# Substitutions in a nanobody designed against UPF0235 protein F1847_02835

The nanobody covers a patch of the Thermodesulfobacterium UPF0235 protein F1847_02835 formed by β-strands, a neighboring helix and the C-terminal tail, where hydrophobic side chains lie among charged ones. All structures and outcomes here are model predictions, and experiments might show otherwise.

Target sequence: MVLEVKVHPEKKKDRVLGYKLPNFLEVELRAKPQNNQANEALKQLLSTIFKISEGQIKIIKGKTQPKKLVNLEGLDQSQFEVYIKKFLKKE

Starting nanobody: QVQLVESGGGLVQAGGSLRLSCAASGRGFSDYTMGWFRQAPGKEREFVAAISLSGSRTYYADSVKGRFTISRDNAKNTVYLQMNSLKPEDTAVYYCAASYWYYGPIPRDWAAYWGQGTQVTVSS

Predicted structure:
Amino acid sequence: MVLEVKVHPEKKKDRVLGYKLPNFLEVELRAKPQNNQANEALKQLLSTIFKISEGQIKIIKGKTQPKKLVNLEGLDQSQFEVYIKKFLKKE
Amino acid sequence: QVQLVESGGGLVQAGGSLRLSCAASGRGFSDYTMGWFRQAPGKEREFVAAISLSGSRTYYADSVKGRFTISRDNAKNTVYLQMNSLKPEDTAVYYCAASYWYYGPIPRDWAAYWGQGTQVTVSS
């Protein structure tokens, strides 16, 4: 599936701030935006949330922009909702 | 998907206290971050307080820190705002909100559901 992600780099923690159905996620990352660091940290966070490998995660558009389009290979809409809700209920 | 009804507003003297309640109906109350916003005449609706799904985390606007306390009872599908040491500048319509925003103060555009509001008036 394709996910729209808004990224806030140079924050204190890698975390999910919120989500909107069907396919929007807003996150903050510790990583800096330069030298692909934020994009690599984003892939690591998404891999942790959705239990897929980083090789299944491709940034399709917005590699240098805060709003990105990301393909999650092997994930569908129902799996997105299940995984994101489960991740966010951890306090 | 959730309906919100506020109560407990009224007229109070400066230095007084009020407790607002927000009753939620519908499904999934425990899945929402809950918050309070307020709107004074001629001003934009502003964030007041938010509480996490379990109640373990709370967030407050600087103008109300130490005076207001947000709480929730998930068994009763209710969120509360205890307002102490009220000032005339706290006069506003207070709105309950439910959100899919899970960390920090709730941005206004992330409030998915709103109540109709309850008037709080603080006289000097």

Numbering is sequential along each chain and follows no antibody scheme. At the start, the binder's CDR3 lies along the strands: Tyr100 and Tyr102 form backbone hydrogen bonds with target Tyr19 and Leu17, respectively, while Trp101, Tyr103 and Trp110 cover nearby side chains. Asp31 in CDR1 pairs with target Lys89, and Ser54 and Arg57 in CDR2 engage target Glu91. Each variant is compared with the parent sequence, the best design up to that point.

## Y102M/D109S

The CDR3 pair Y102M/D109S is strongly favored by the calculation and becomes the parent sequence. Met102 keeps the backbone bond to target Leu17 and the contact with Leu88, and trades the tyrosine's packing against Gly18 and Tyr19 for packing against Leu17. A flexible, nonpolar chain may fit these leucines better than a ring. Ser109, like the aspartate, only grazes target Lys20. Binder Ser30 gains a hydrogen bond to target Lys89 and Asp31 a salt bridge to Lys85, while Arg57 loses its bridge to Glu91. Neither substitution can be credited alone.

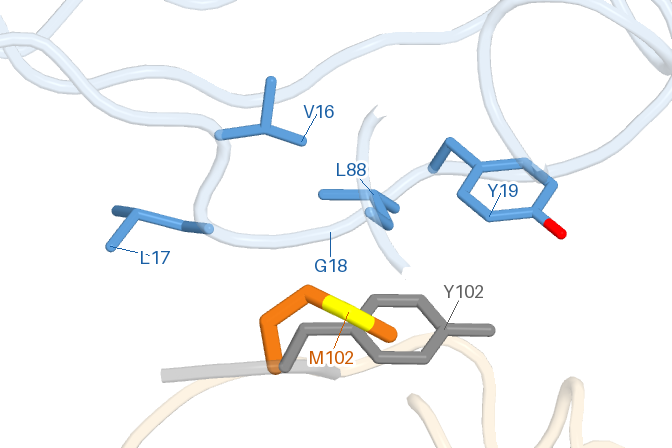
Y102M beside target Leu17, Gly18, Tyr19 and Leu88, with the old side chain gray, the new one orange and target residues blue. In every panel, a dashed line is a polar contact in that particular model; the text goes by what most predictions agree on, which may be fewer bonds.

## Y103R

Y103R comes out behind in the prediction. In the parent sequence, Tyr103 rests against target Arg15 and Leu17 and hydrogen-bonds to Glu91. Arginine keeps the packing but lacks that bond and brings a positive charge close to Arg15, so repulsion is a plausible cause.

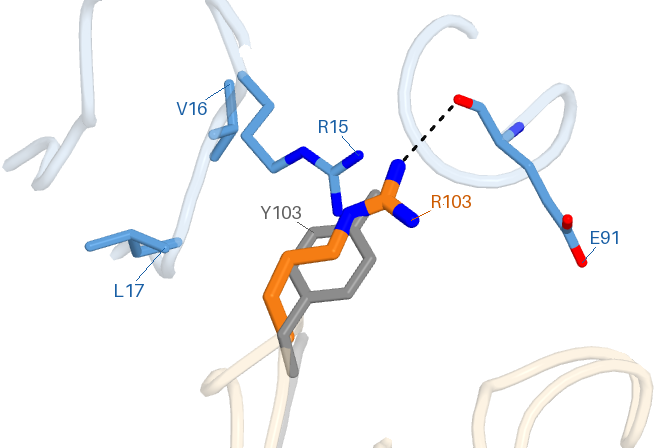
Y103R near target Arg15, Leu17 and Glu91.

## W101F

The W101F variant is less likely to bind, by the model. Trp101 spans target Leu17 and Glu26, whereas phenylalanine only brushes Leu17 and Gly18. The smaller ring appears to lack the reach to cover this part of the sheet.

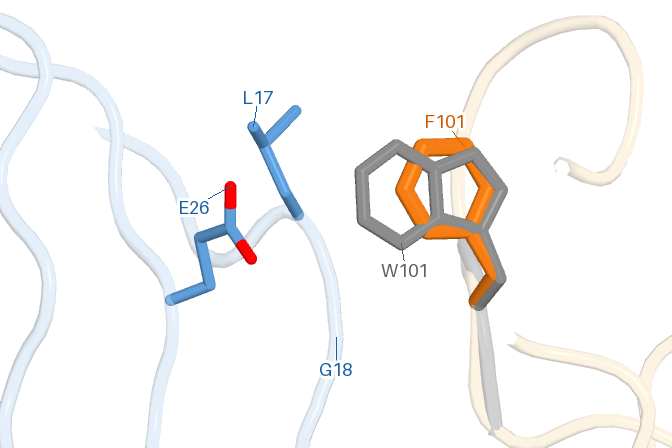
W101F with target Leu17, Gly18 and Glu26.

## Y100I/W110V

Y100I/W110V falls far behind in the prediction. The parent's Tyr100 lies against target Tyr19 and bonds to its backbone, while Trp110 covers Gly18, Tyr19, Lys20, Phe24 and Glu26. The variant cannot be placed reliably, so its contacts are unknown. Replacing both rings with short, branched side chains may remove too much surface, but their effects cannot be separated.

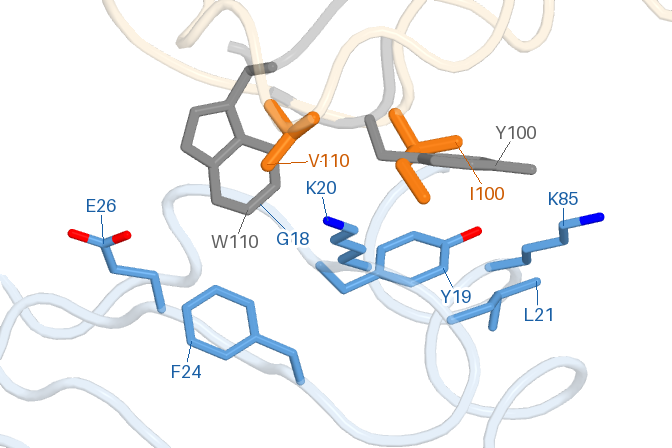
Y100I/W110V amid target Tyr19, Lys20, Phe24 and Glu26.

## W101S/S109H

The calculation strongly disfavors W101S/S109H. No dependable binding arrangement emerges. Serine could hardly replace the tryptophan's coverage of target Leu17 and Glu26, which fits the W101F result, although histidine at position 109, near target Lys20, may also contribute.

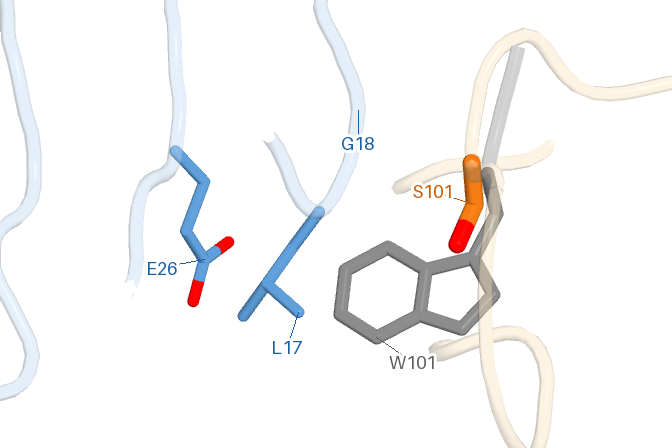
W101S near target Leu17, Gly18 and Glu26.

## Y100W/Y103Q

With Y100W/Y103Q, the model makes binding much less likely. Trp100 still contacts and hydrogen-bonds to target Tyr19, but the pairing between their backbones is gone. Gln103 stays against target Arg15 and Leu17, with a hydrogen bond to Arg15 in place of the one to Glu91. Binder Ser30 also loses its bond to target Lys89.

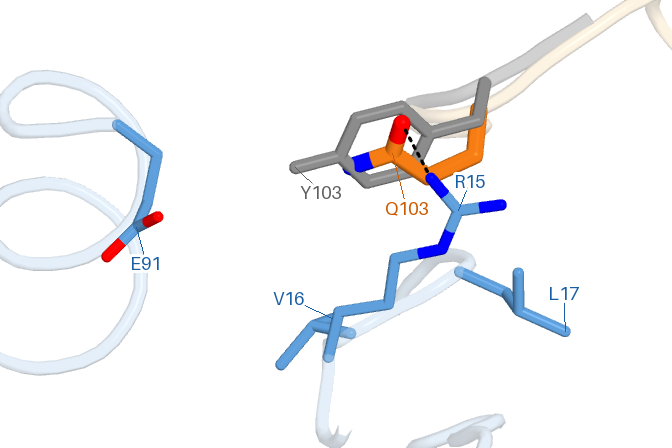
Y103Q with target Arg15, Leu17 and Glu91.

## Y100W

Y100W alone is disfavored by the calculation. Tryptophan lies against target Tyr19 without the backbone hydrogen bond, and binder Ser30 again lets go of target Lys89. The larger ring may hold the loop away from the strand. The setback is smaller than for Y100W/Y103Q, suggesting that glutamine adds its own penalty in that pair.

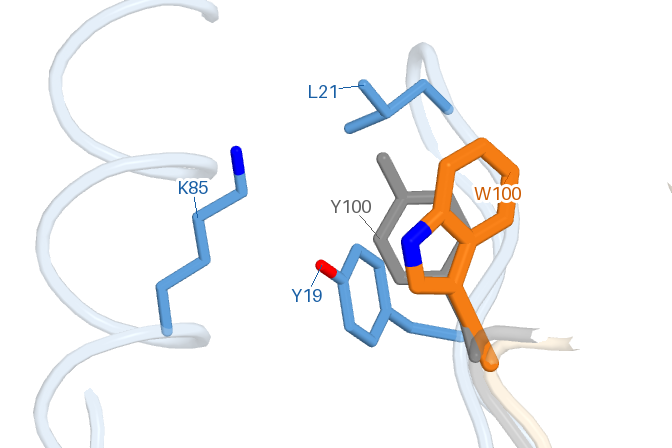
Y100W beside target Tyr19, Leu21 and Lys85.

## Y100G

Y100G comes out ahead in the prediction and is carried forward. Glycine gives up the ring contact with target Tyr19 but keeps the backbone bond, and binder Asp31 gains a hydrogen bond to Tyr19 involving the backbone. Main-chain pairing therefore seems more valuable here than packing, and glycine's conformational freedom may make it easier.

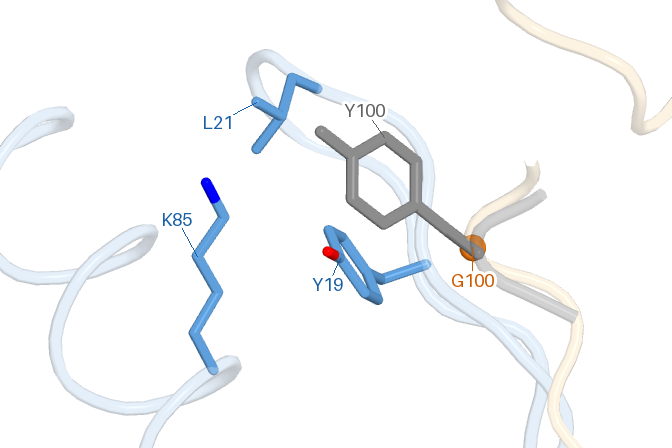
Y100G beside target Tyr19, Leu21 and Lys85.

## W110F

The calculation favors W110F, which joins the parent sequence. Phe110 still covers target Gly18, Tyr19, Lys20 and Phe24 but no longer reaches Glu26. Binder Tyr32 now lies against target Lys85 and hydrogen-bonds to it, and Trp101 extends its contact to Gly18. In exchange, Asp31 loses its bonds to target Tyr19 and Lys85, and Ser109 loses a backbone bond to Lys20. A more compact ring may let the loops settle better, though these mixed changes point to no single cause.

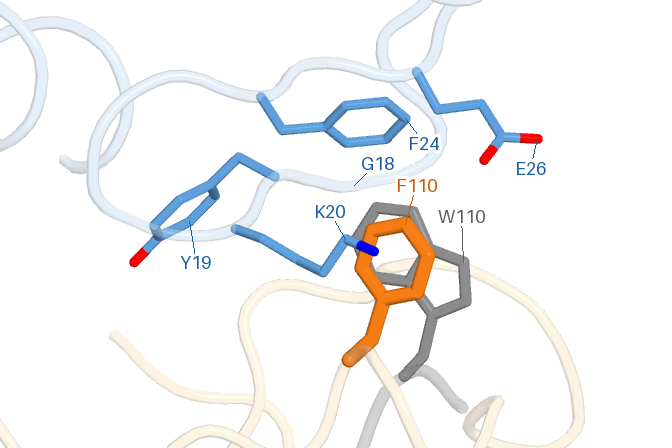
W110F with target Gly18, Tyr19, Lys20, Phe24 and Glu26.

## L53W

L53W, in CDR2, leaves the nanobody less likely to bind, by the model. Tryptophan rests against target Lys89 as leucine does. Binder Asp31 regains its salt bridge to target Lys85, and Phe110 reaches Glu26. These additions do not explain the decline.

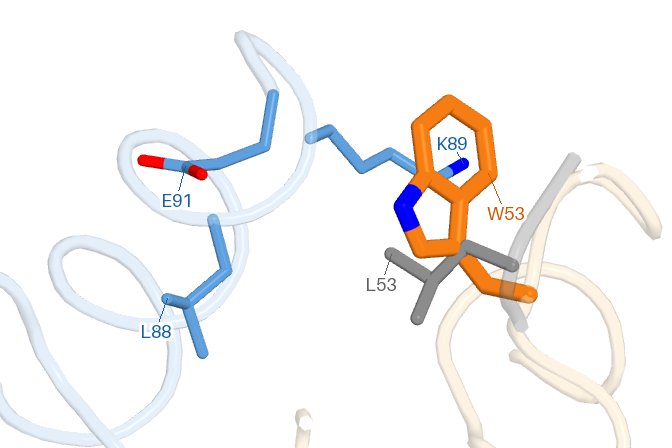
L53W near target Leu88, Lys89 and Glu91.

## G100P/Y103F

G100P/Y103F comes out behind in the prediction. Proline touches target Tyr19 but lacks glycine's backbone bond, consistent with its having no amide hydrogen to donate. Phe103 remains against target Arg15 and Leu17, without a hydroxyl for Glu91. Packing is also lost between binder Tyr32 and target Lys85, and between binder Trp101 and target Gly18.

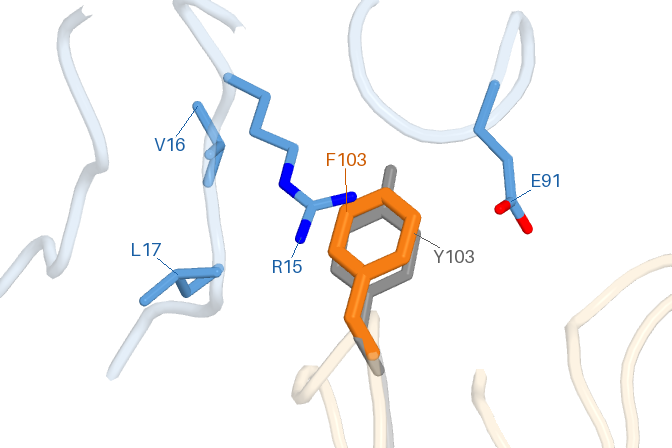
Y103F near target Arg15, Leu17 and Glu91.

## S30N

S30N, in CDR1, leaves the prediction essentially unchanged, and serine is retained. Ser30 hydrogen-bonds to target Lys89, whereas asparagine makes only glancing contact. That bond appears dispensable, perhaps because binder Asp31 already pairs with the same lysine.

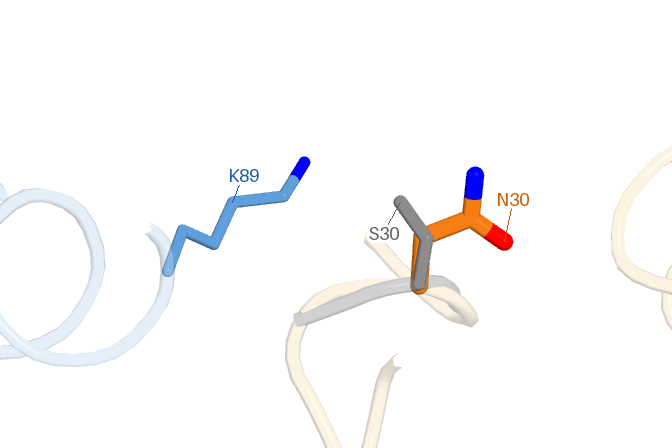
S30N beside target Lys89.

## S30E/D31R

S30E/D31R is heavily disfavored by the calculation. Neither new residue keeps a lasting hold on the target, so the Ser30 hydrogen bond and Asp31 salt bridge to Lys89 disappear. The nanobody shifts: Tyr32 and Leu53 leave target Lys85 and Lys89, Trp101 meets Tyr19 and Phe24, and Met102 pairs with the Tyr19 backbone. Reversing a charge that faces lysines is a likely cause, although Glu30 may share responsibility.

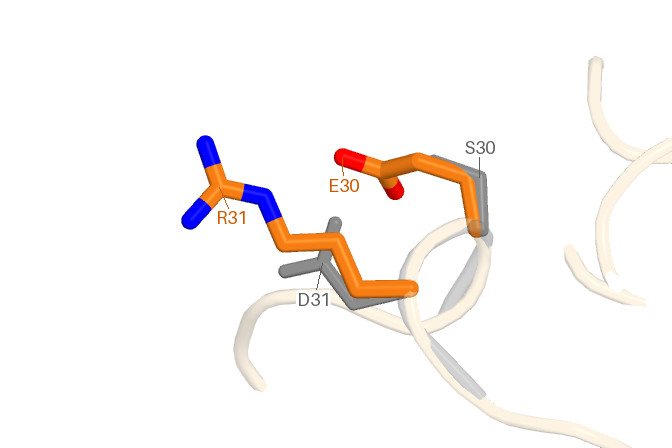
S30E/D31R with the old binder laid onto the new pose, where no target residue is close enough to be drawn.

## G100S

By the model, G100S is far less likely to bind. Glycine pairs with the backbone of target Tyr19, but the serine variant has no reliable placement on the target. Size alone cannot explain this, since tyrosine is accommodated in earlier designs. Serine may lack both glycine's flexibility and the tyrosine's compensating ring contact.

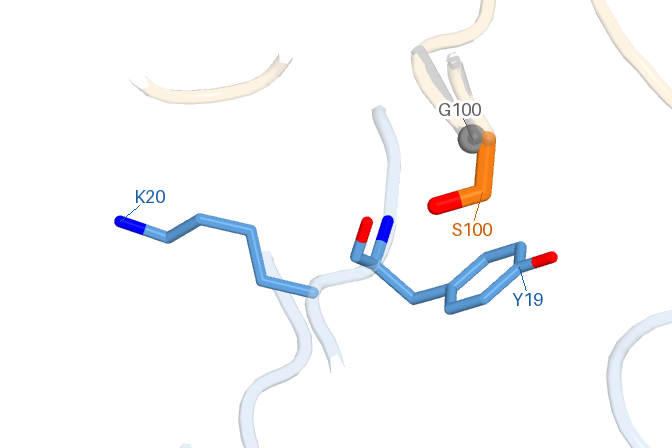
G100S near target Tyr19 and Lys20, with the variant laid onto the earlier design's pose.

## Y103F

On its own, Y103F comes out about level in the prediction, and tyrosine stays. The ring keeps its contacts with target Arg15 and Leu17, so the lost hydrogen bond to Glu91 seems to matter little. This points to proline as the liability in G100P/Y103F, and to charge or loss of the ring in Y103R.

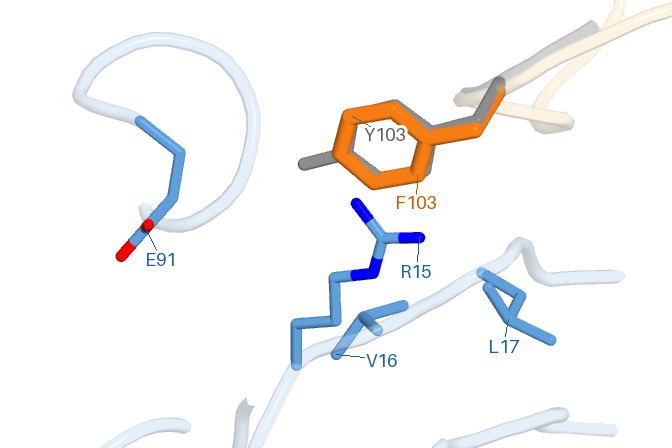
Y103F with target Arg15, Leu17 and Glu91.

## G100A/Y103V

The prediction puts G100A/Y103V far behind the parent sequence. Ala100 keeps the backbone bond to target Tyr19 and adds side-chain contact, while Val103 touches Arg15 and Leu17 but makes no bond to Glu91. Binder Asp31 gains a salt bridge to target Lys85, but Tyr32 and Leu53 lose hold of Lys85 and Lys89. Either substitution could be responsible, and preserving the backbone bond is evidently not enough.

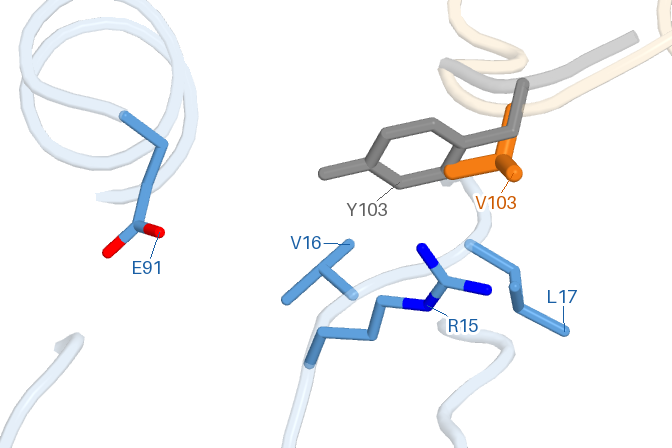
Y103V near target Arg15, Leu17 and Glu91.

## The final design

The best design is the parent sequence established by W110F, carrying Y100G/Y102M/D109S/W110F. It is strongly favored over the starting nanobody by the calculation, and its interface is predicted with confidence.

Final sequence: QVQLVESGGGLVQAGGSLRLSCAASGRGFSDYTMGWFRQAPGKEREFVAAISLSGSRTYYADSVKGRFTISRDNAKNTVYLQMNSLKPEDTAVYYCAASGWMYGPIPRSFAAYWGQGTQVTVSS

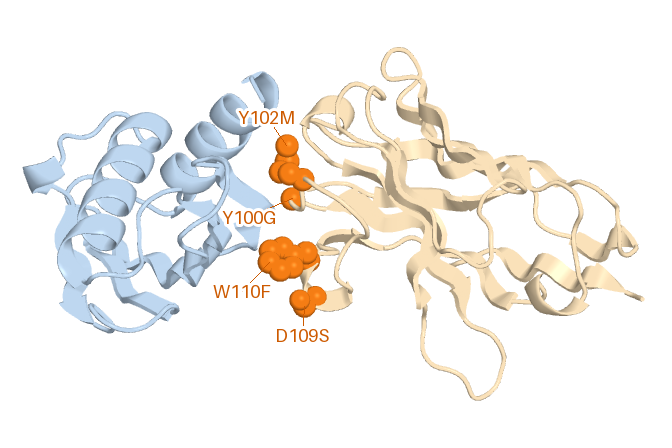
The final complex, with the target pale blue, the binder pale orange and side chains that differ from the start as orange spheres.

## What the target wants from a binder

The predictions favor a CDR3 that pairs its backbone with target Tyr19 and Leu17 through positions 100 and 102. Glycine does best at 100. Methionine at 102 lies against target Leu17 and Leu88, though its benefit is seen only together with Ser109. Aromatic side chains cover the neighboring strand surface: tryptophan at 101 across target Leu17 and Glu26, tyrosine or phenylalanine at 103 against Arg15 and Leu17, and phenylalanine at 110 over Gly18 through Lys20 and Phe24.

At the helix, the favored design meets target Lys85 and Lys89 with an acidic Asp31, supported by Tyr32 and Leu53. The hydrogen bonds from the side chains at binder positions 30 and 103 appear optional.

The predictions argue against a smaller side chain at 101, a positive charge at 103, tryptophan at 53, and serine, tryptophan or probably proline at 100. Arginine at 31, alanine or isoleucine at 100, and valine at 103 or 110 are also suspect, but appear only in paired substitutions.